# Designing a minibinder against a Bacillaceae LprI family protein

The binder covers a mostly helical face of the target, a lysozyme inhibitor LprI family protein from Bacillaceae. Aromatic and aliphatic side chains share this surface with charged ones, and the 71-residue minibinder lays two helices across it. None of these binders has been made or assayed, so every structure and binding outcome is a prediction.

Target sequence: MKKFDYLYENGITTEMKEGEGRRYEAWDAALNEIYAVLKKQLSTGEMNTLREKQREWITYRDQKAEAAWNESGQGTLSGLAIISSKVNSTKERCYQLVEQYMK

Starting binder: MNITEEIYEILMKLDEATIEEFAKIKKKAKKSGFIDDDDAVKFFLKELESWKKKLDKRKKKYEKKKEEKKE

In silico complex, binder last:
Amino acid sequence: MKKFDYLYENGITTEMKEGEGRRYEAWDAALNEIYAVLKKQLSTGEMNTLREKQREWITYRDQKAEAAWNESGQGTLSGLAIISSKVNSTKERCYQLVEQYMK
Amino acid sequence: MNITEEIYEILMKLDEATIEEFAKIKKKAKKSGFIDDDDAVKFFLKELESWKKKLDKRKKKYEKKKEEKKE
Repeated sequence: MKKFDYLYENGITTEMKEGEGRRYEAWDAALNEIYAVLKKQLSTGEMNTLREKQREWITYRDQKAEAAWNESGQGTLSGLAIISSKVNSTKERCYQLVEQYMK
Repeated sequence: MNITEEIYEILMKLDEATIEEFAKIKKKAKKSGFIDDDDAVKFFLKELESWKKKLDKRKKKYEKKKEEKKE
């Protein structure tokens, strides 16, 4: 019996997933705040372009999460891999938008 | 401080809070004796290293931008 049973029994994997869930919510909220600021700064045309790119980014985010799930191969890690991928993608998007549009 | 600087600093604070939370989880796993034998712990260690490196790069980039604004 490997030590993963101990981590599961002590709730460490559950704590990891709950923490990533909270982080995902925080980064998603930050992304929404950035969007609201950009909506005030960008022209209608620029904002329409950004909305289109954001839809494309959502598809990319979900595709990366699916790839992370496929690569995990493990039941206990699959949920963590999905959530962590979405957190990372959302964090990177926040920084990209700030660095690209808020000069 | 302008809106760009305020938002960027908020993002960096979110990154720092994440690093701190991962460090607490790592200490808890180490205290229980699981740190070196579990794929979940290895996953966290790789994520923690990646996030620290990226945060350091972003801090340097942010400091350079602040220097450029003084010109």

Mutations always refer to the binder, and target residues are labelled as such. Each mutant is built on and compared with the reference, the best design up to that point.

## 1. D15->P, E21->Q

Computationally, the binder carrying D15->P and E21->Q binds far less favorably than the reference. It has no reliable pose. In the reference, D15 forms a salt bridge with target K91 and a hydrogen bond to target Y95, while E21 pairs with target R22 and R23. Both charges disappear, and proline probably disrupts the first helix too.

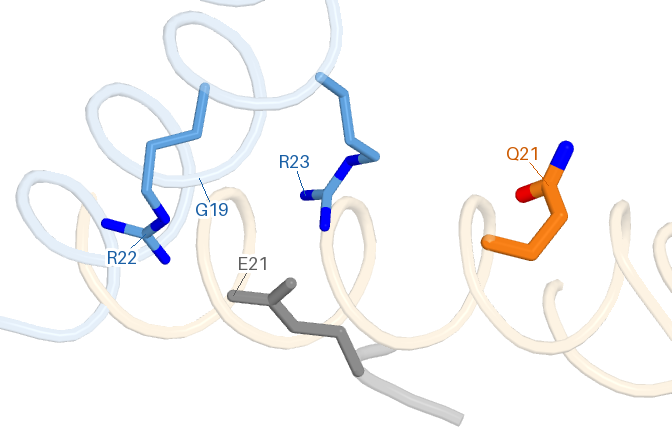
E21->Q near target R22 and R23, with the mutant laid onto the earlier pose (old side chain gray, new one orange, target residues blue). Here and below, any dashes link polar atoms that lie close in one sampled model; only those that persist from model to model count as bonds in the text.

## 2. Y8->E, L11->M, D15->F

The variant with Y8->E, L11->M and D15->F is predicted to bind much worse. It cannot be placed with confidence. Y8 had covered target Y95, V98 and E99, and L11 had nestled among target W27, I34, C94 and Y95. Glutamate may be repelled by target E99, and phenylalanine cannot pair with target K91, but the effects are not separable.

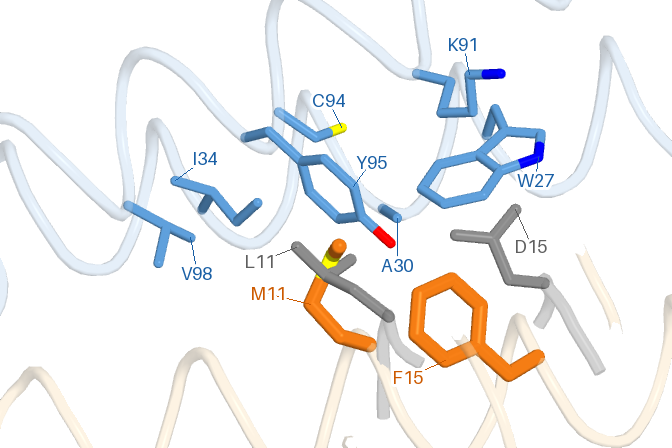
L11->M and D15->F among target W27, I34, K91 and Y95.

## 3. K26->L, A40->L

Against the reference, the K26->L, A40->L variant wins on predicted affinity. A40 only grazed target M16 and L77, whereas L40 rests properly against target L77. Position 26 goes from no stable contact to brushing target M16. Added nonpolar contact plausibly outweighs losses elsewhere, including the salt bridge from E21 to target R23. Both mutations are carried forward.

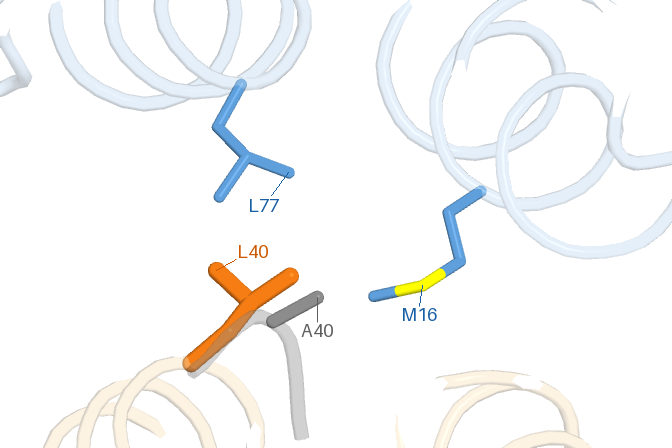
A40->L beside target M16 and L77.

## 4. L11->R, A29->L, L40->M

With L11->R, A29->L and L40->M, computed binding falls far below the reference. No dependable pose emerges. Arginine brings a charge to the hydrophobic site around target W27 and I34, a likely cause. The changes at A29, next to target I12 and M16, and at L40, next to target L77, may contribute.

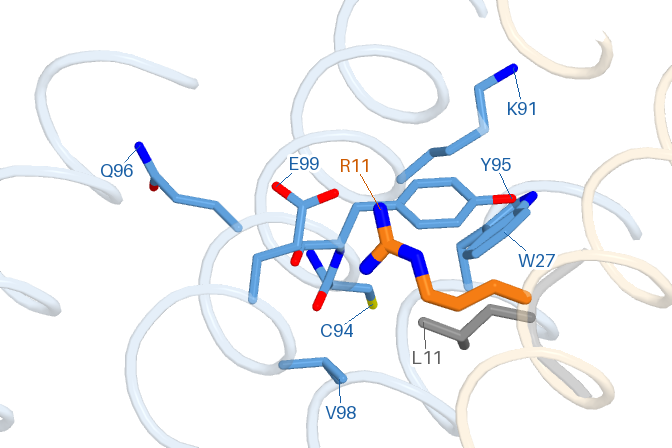
L11->R near target W27, C94 and Y95, with the mutant laid onto the earlier pose.

## 5. Y8->A, A29->L, K69->H

The variant with Y8->A, A29->L and K69->H is expected to bind much worse. Alanine gives up the tyrosine's hydrogen bond to target E99 and hardly reaches target Y95. L29 meets target I12 and M16 just as A29 did, and position 69 stays off the interface. Losing the ring is the most visible explanation, though it is not isolated.

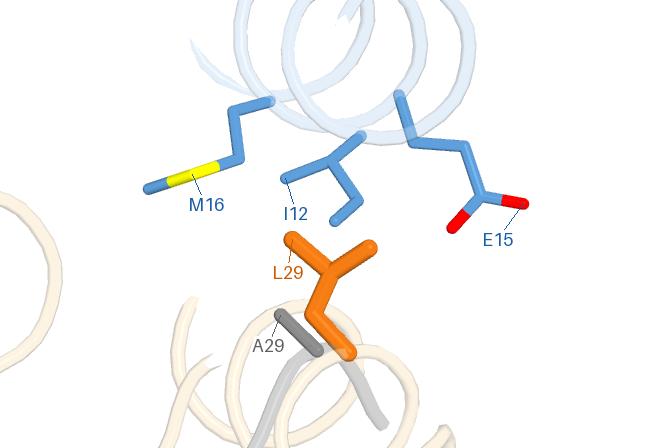
A29->L beside target I12, E15 and M16.

## 6. L14->I, F22->R, W51->D

The variant with L14->I, F22->R and W51->D beats the reference on modelled affinity. F22 lay against target E20; arginine makes a salt bridge there and a hydrogen bond to target N88, despite the like charge of target R23 nearby. D51 trades the tryptophan's contacts with target R23 and N88 for a salt bridge with target K91. I14 keeps target W27 but loses target A26.

Charged side chains seem to suit this polar stretch better than these aromatics. All three mutations enter the reference.

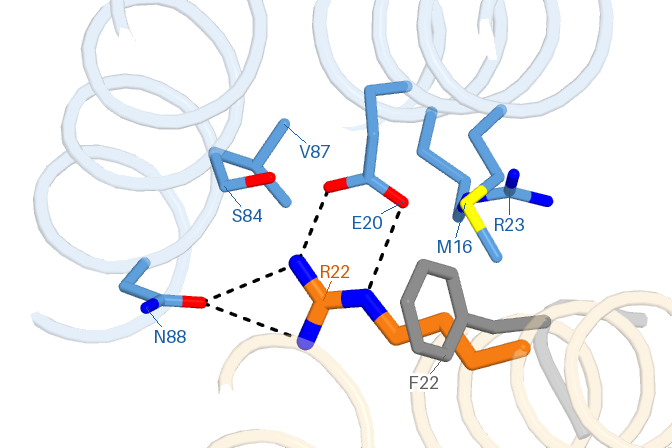
F22->R among target E20, R23 and N88.

## 7. T4->I, F44->L

In the calculations, the binder carrying T4->I and F44->L binds comparably to the reference. I4 adds target V98 to the threonine's contact with target M102. L44 retains target M16 but loses target E20 and L80. Gain and loss may cancel, and neither mutation is kept.

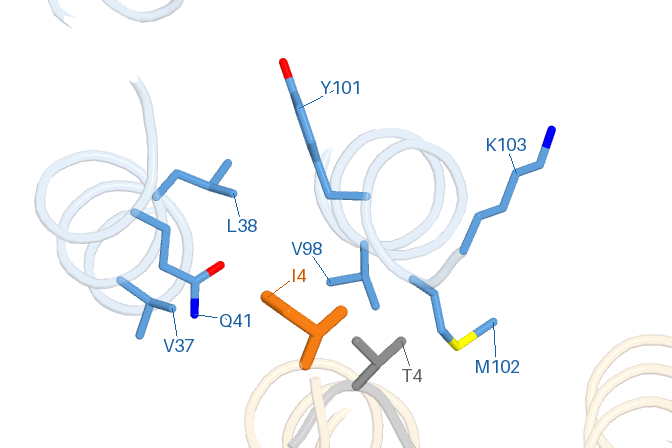
T4->I near target V98 and M102.

## 8. D15->S, E21->N, R58->E

The variant with D15->S, E21->N and R58->E is predicted to bind worse. Serine preserves the hydrogen bond to target Y95 but not the salt bridge with target K91. E58 forfeits the arginine's pairing with target E92. A new hydrogen bond from N21 to target R23 apparently does not repay these losses.

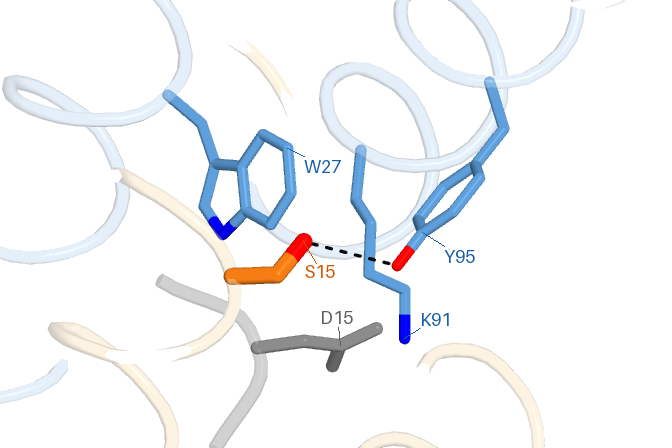
D15->S beside target W27, K91 and Y95.

## 9. I14->A, L26->I

Against the reference, the I14->A, L26->I variant loses on predicted affinity. A14 still touches target W27, while I26 drops the leucine's faint contact with target M16. Alanine presumably buries less surface, but the contacts change too little to explain the result firmly.

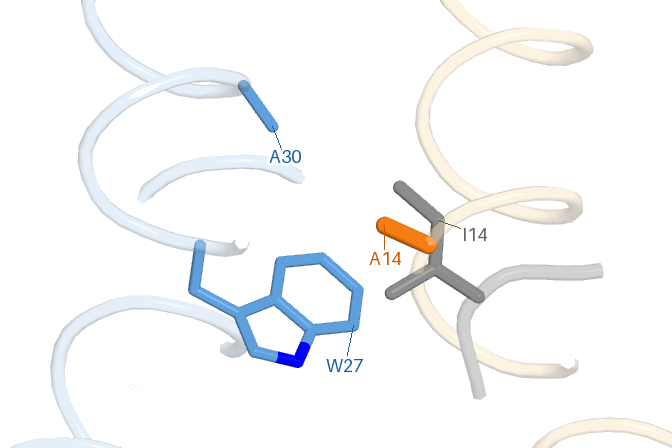
I14->A near target W27 and A30.

## 10. E21->A, D51->A

With E21->A and D51->A, computed binding is about level with the reference. A21 sits against target R23, which the glutamate only skimmed, and A51 gives up the salt bridge with target K91. Neither acid appears indispensable in this setting. The reference is unchanged.

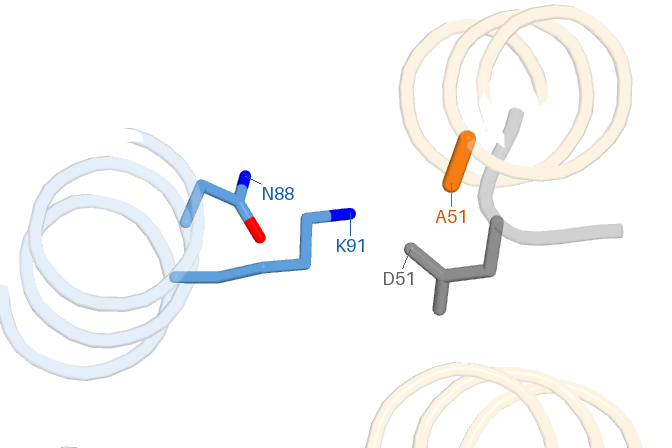
D51->A beside target N88 and K91.

## 11. I7->F, L11->F

The variant with I7->F and L11->F is expected to bind better. F7 keeps target I34 and M102 and extends to target E33, V37 and V98. F11 adds target A30 and V98 to the leucine's neighbors, though the backbone hydrogen bond to target Y95 is gone. The larger rings likely fill this hydrophobic patch more completely, offsetting the lost hydrogen bond from Y8 to target E99 as well. Both are carried forward.

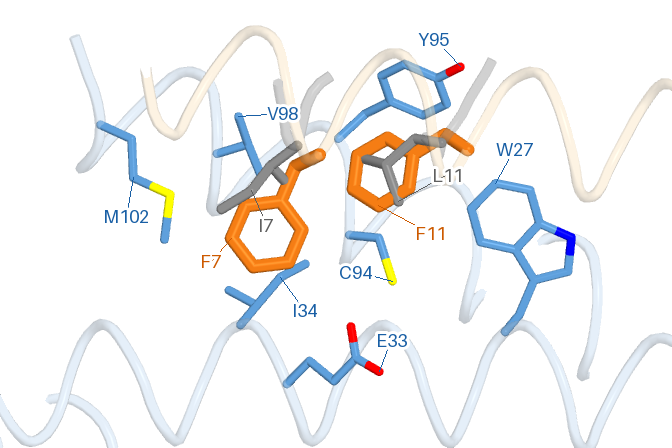
I7->F and L11->F against target W27, I34, Y95, V98 and M102.

## 12. F11->I, R22->H, F44->L

The variant with F11->I, R22->H and F44->L loses heavily on modelled affinity. I11 no longer reaches target A30 or I34, and L44 withdraws from target E20. H22 exchanges contact with target R23 for a hydrogen bond to target E20. Underfilling the hydrophobic patch is a plausible cause.

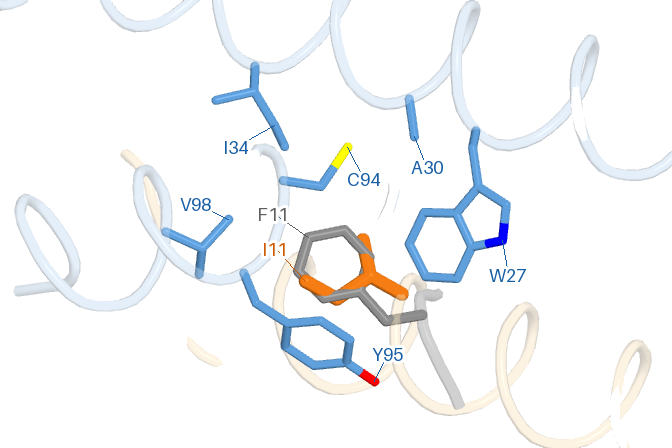
F11->I among target W27, A30, I34 and Y95.

## 13. M12->L, D38->A, D51->L

Computationally, the binder carrying M12->L, D38->A and D51->L compares very unfavorably with the reference. Position 12 stays marginal, near target Y95. A38 loses a salt bridge with target K3, and L51 loses those with target R23 and K91. Since alanine at 51 was tolerated in mutant 10, the cost may lie with D38, leucine's bulk, or the combination.

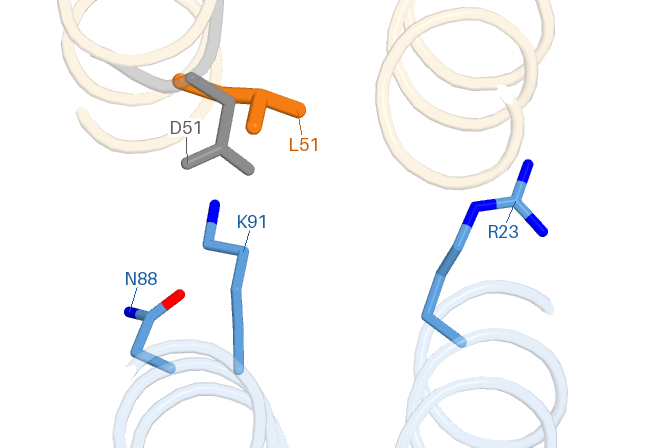
D51->L near target R23, N88 and K91.

## 14. I3->M, I25->L, K28->M

The variant with I3->M, I25->L and K28->M is predicted to bind far worse. Position 3 moves from target M102 to target V37, while L25 keeps target E15 and M16. M28 replaces a salt bridge to target E15 with nonpolar contact at target I12. That lost charge pair may matter, as may F11 slipping away from target A30.

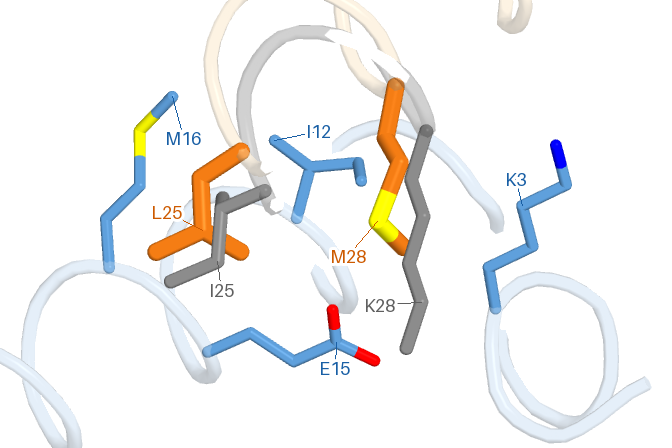
I25->L and K28->M beside target I12, E15 and M16.

## 15. E21->V, S50->A

The E21->V, S50->A variant trails the reference by a wide margin in predicted affinity. Valine loses the salt bridge that E21 now makes with target R22, and position 50 has no stable contact either way. Salt bridges also form elsewhere, so the contacts do not explain so large a drop. Valine is a poorer helix former than the alanine tolerated earlier, which could contribute.

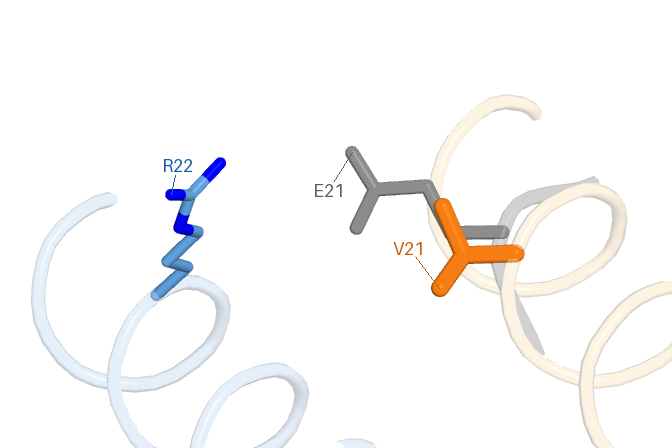
E21->V beside target R22.

## 16. I3->L, F44->L

With I3->L and F44->L, computed binding is weaker than the reference's. L3 retains target M102, while L44 keeps target M16 and again loses target E20. This hints that the ring at 44 is useful, with I4 perhaps compensating in mutant 7, but an effect of L3 cannot be excluded.

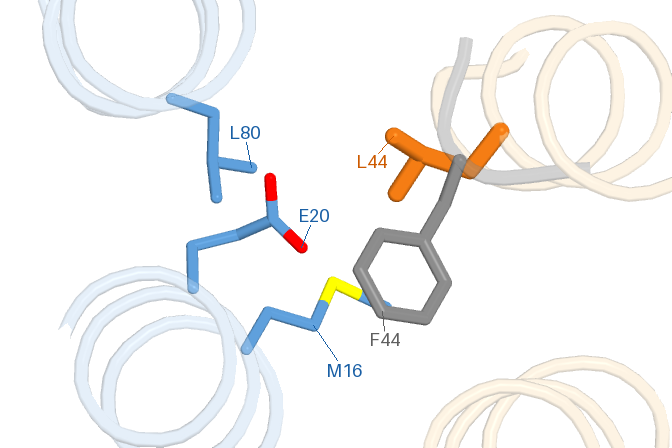
F44->L near target M16, E20 and L80.

## 17. F11->I, A29->S, F44->L

The variant with F11->I, A29->S and F44->L is expected to bind much worse. I11 holds only target W27 and Y95, and neighboring F7 loses target V98. S29 moves against target I12, and L44 swaps target E20 for target L80. Both mutants with I11 fall steeply, which supports a ring here, although both also carry L44.

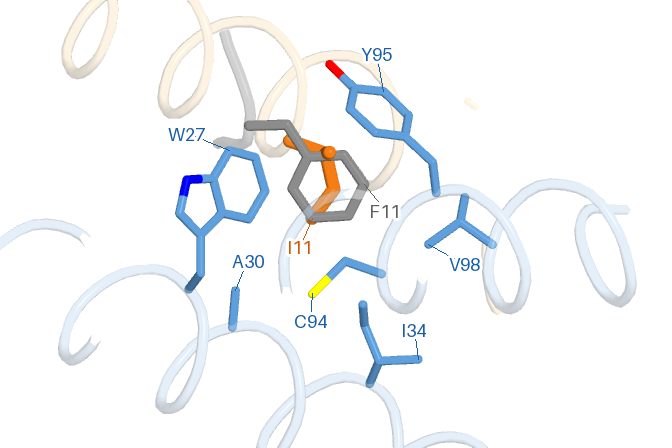
F11->I among target W27, I34, Y95 and V98.

## 18. I3->K, F11->Y, R58->L

The variant with I3->K, F11->Y and R58->L loses badly on modelled affinity. The binder shifts, leaving K3 and Y11 without stable target contacts, while L58 touches target V98 as well as target Y95. A hydroxyl may fit poorly in the patch that F11 filled, and lysine is a poor substitute for isoleucine against target M102. Either could drive the shift.

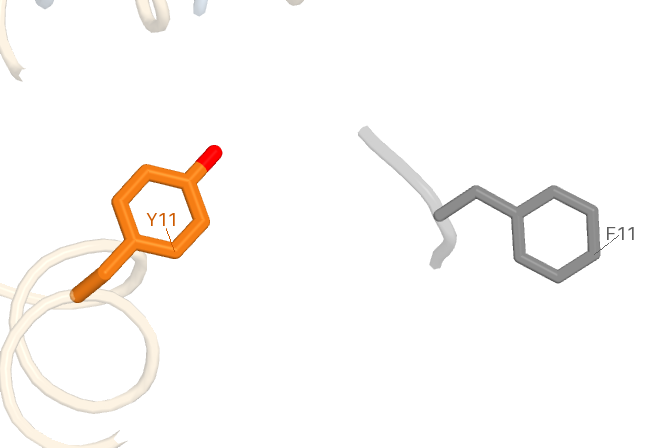
F11->Y, with the old binder laid onto the new pose and no target residue close enough to draw.

## The resulting design

Mutant 11 is the best overall, with a confidently modelled interface and far better predicted binding than the start. It carries I7->F, L11->F, L14->I, F22->R, K26->L, A40->L and W51->D.

Final binder: MNITEEFYEIFMKIDEATIEERAKILKKAKKSGFIDDDDLVKFFLKELESDKKKLDKRKKKYEKKKEEKKE

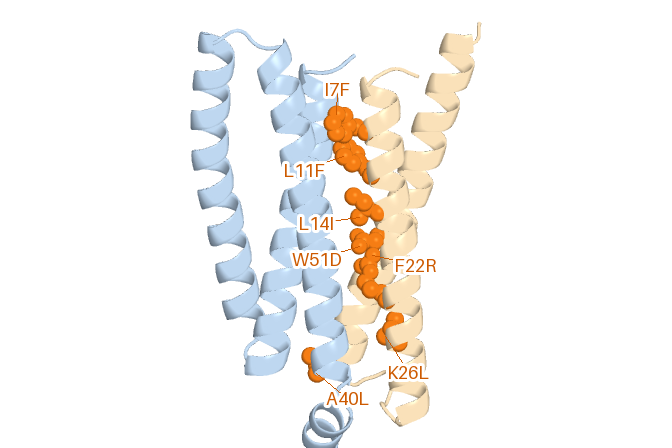
The final complex, with the target pale blue, the binder pale orange and side chains that differ from the start as orange spheres.

## What this target wants from a binder

Most evidence comes from combined mutations, so single-position preferences are inferences. The predictions favor phenylalanine at binder positions 7 and 11, filling the patch around target W27, I34, Y95, V98 and M102, flanked by Y8 and I14. They also favor a second hydrophobic cluster, with L40 and F43 against target L77 and L80, and F44 against target M16.

On the polar surface, they favor complementary charges: D15 for target K91, K28 for target E15 and D38 for target K3. The combination of R22 and D51 near target R23 is preferred to the original aromatics, although the acids at 21 and 51 can give way to alanine.

The predictions argue against proline within the first helix, arginine, tyrosine or isoleucine at 11, shrinking Y8, and removing several salt bridges at once.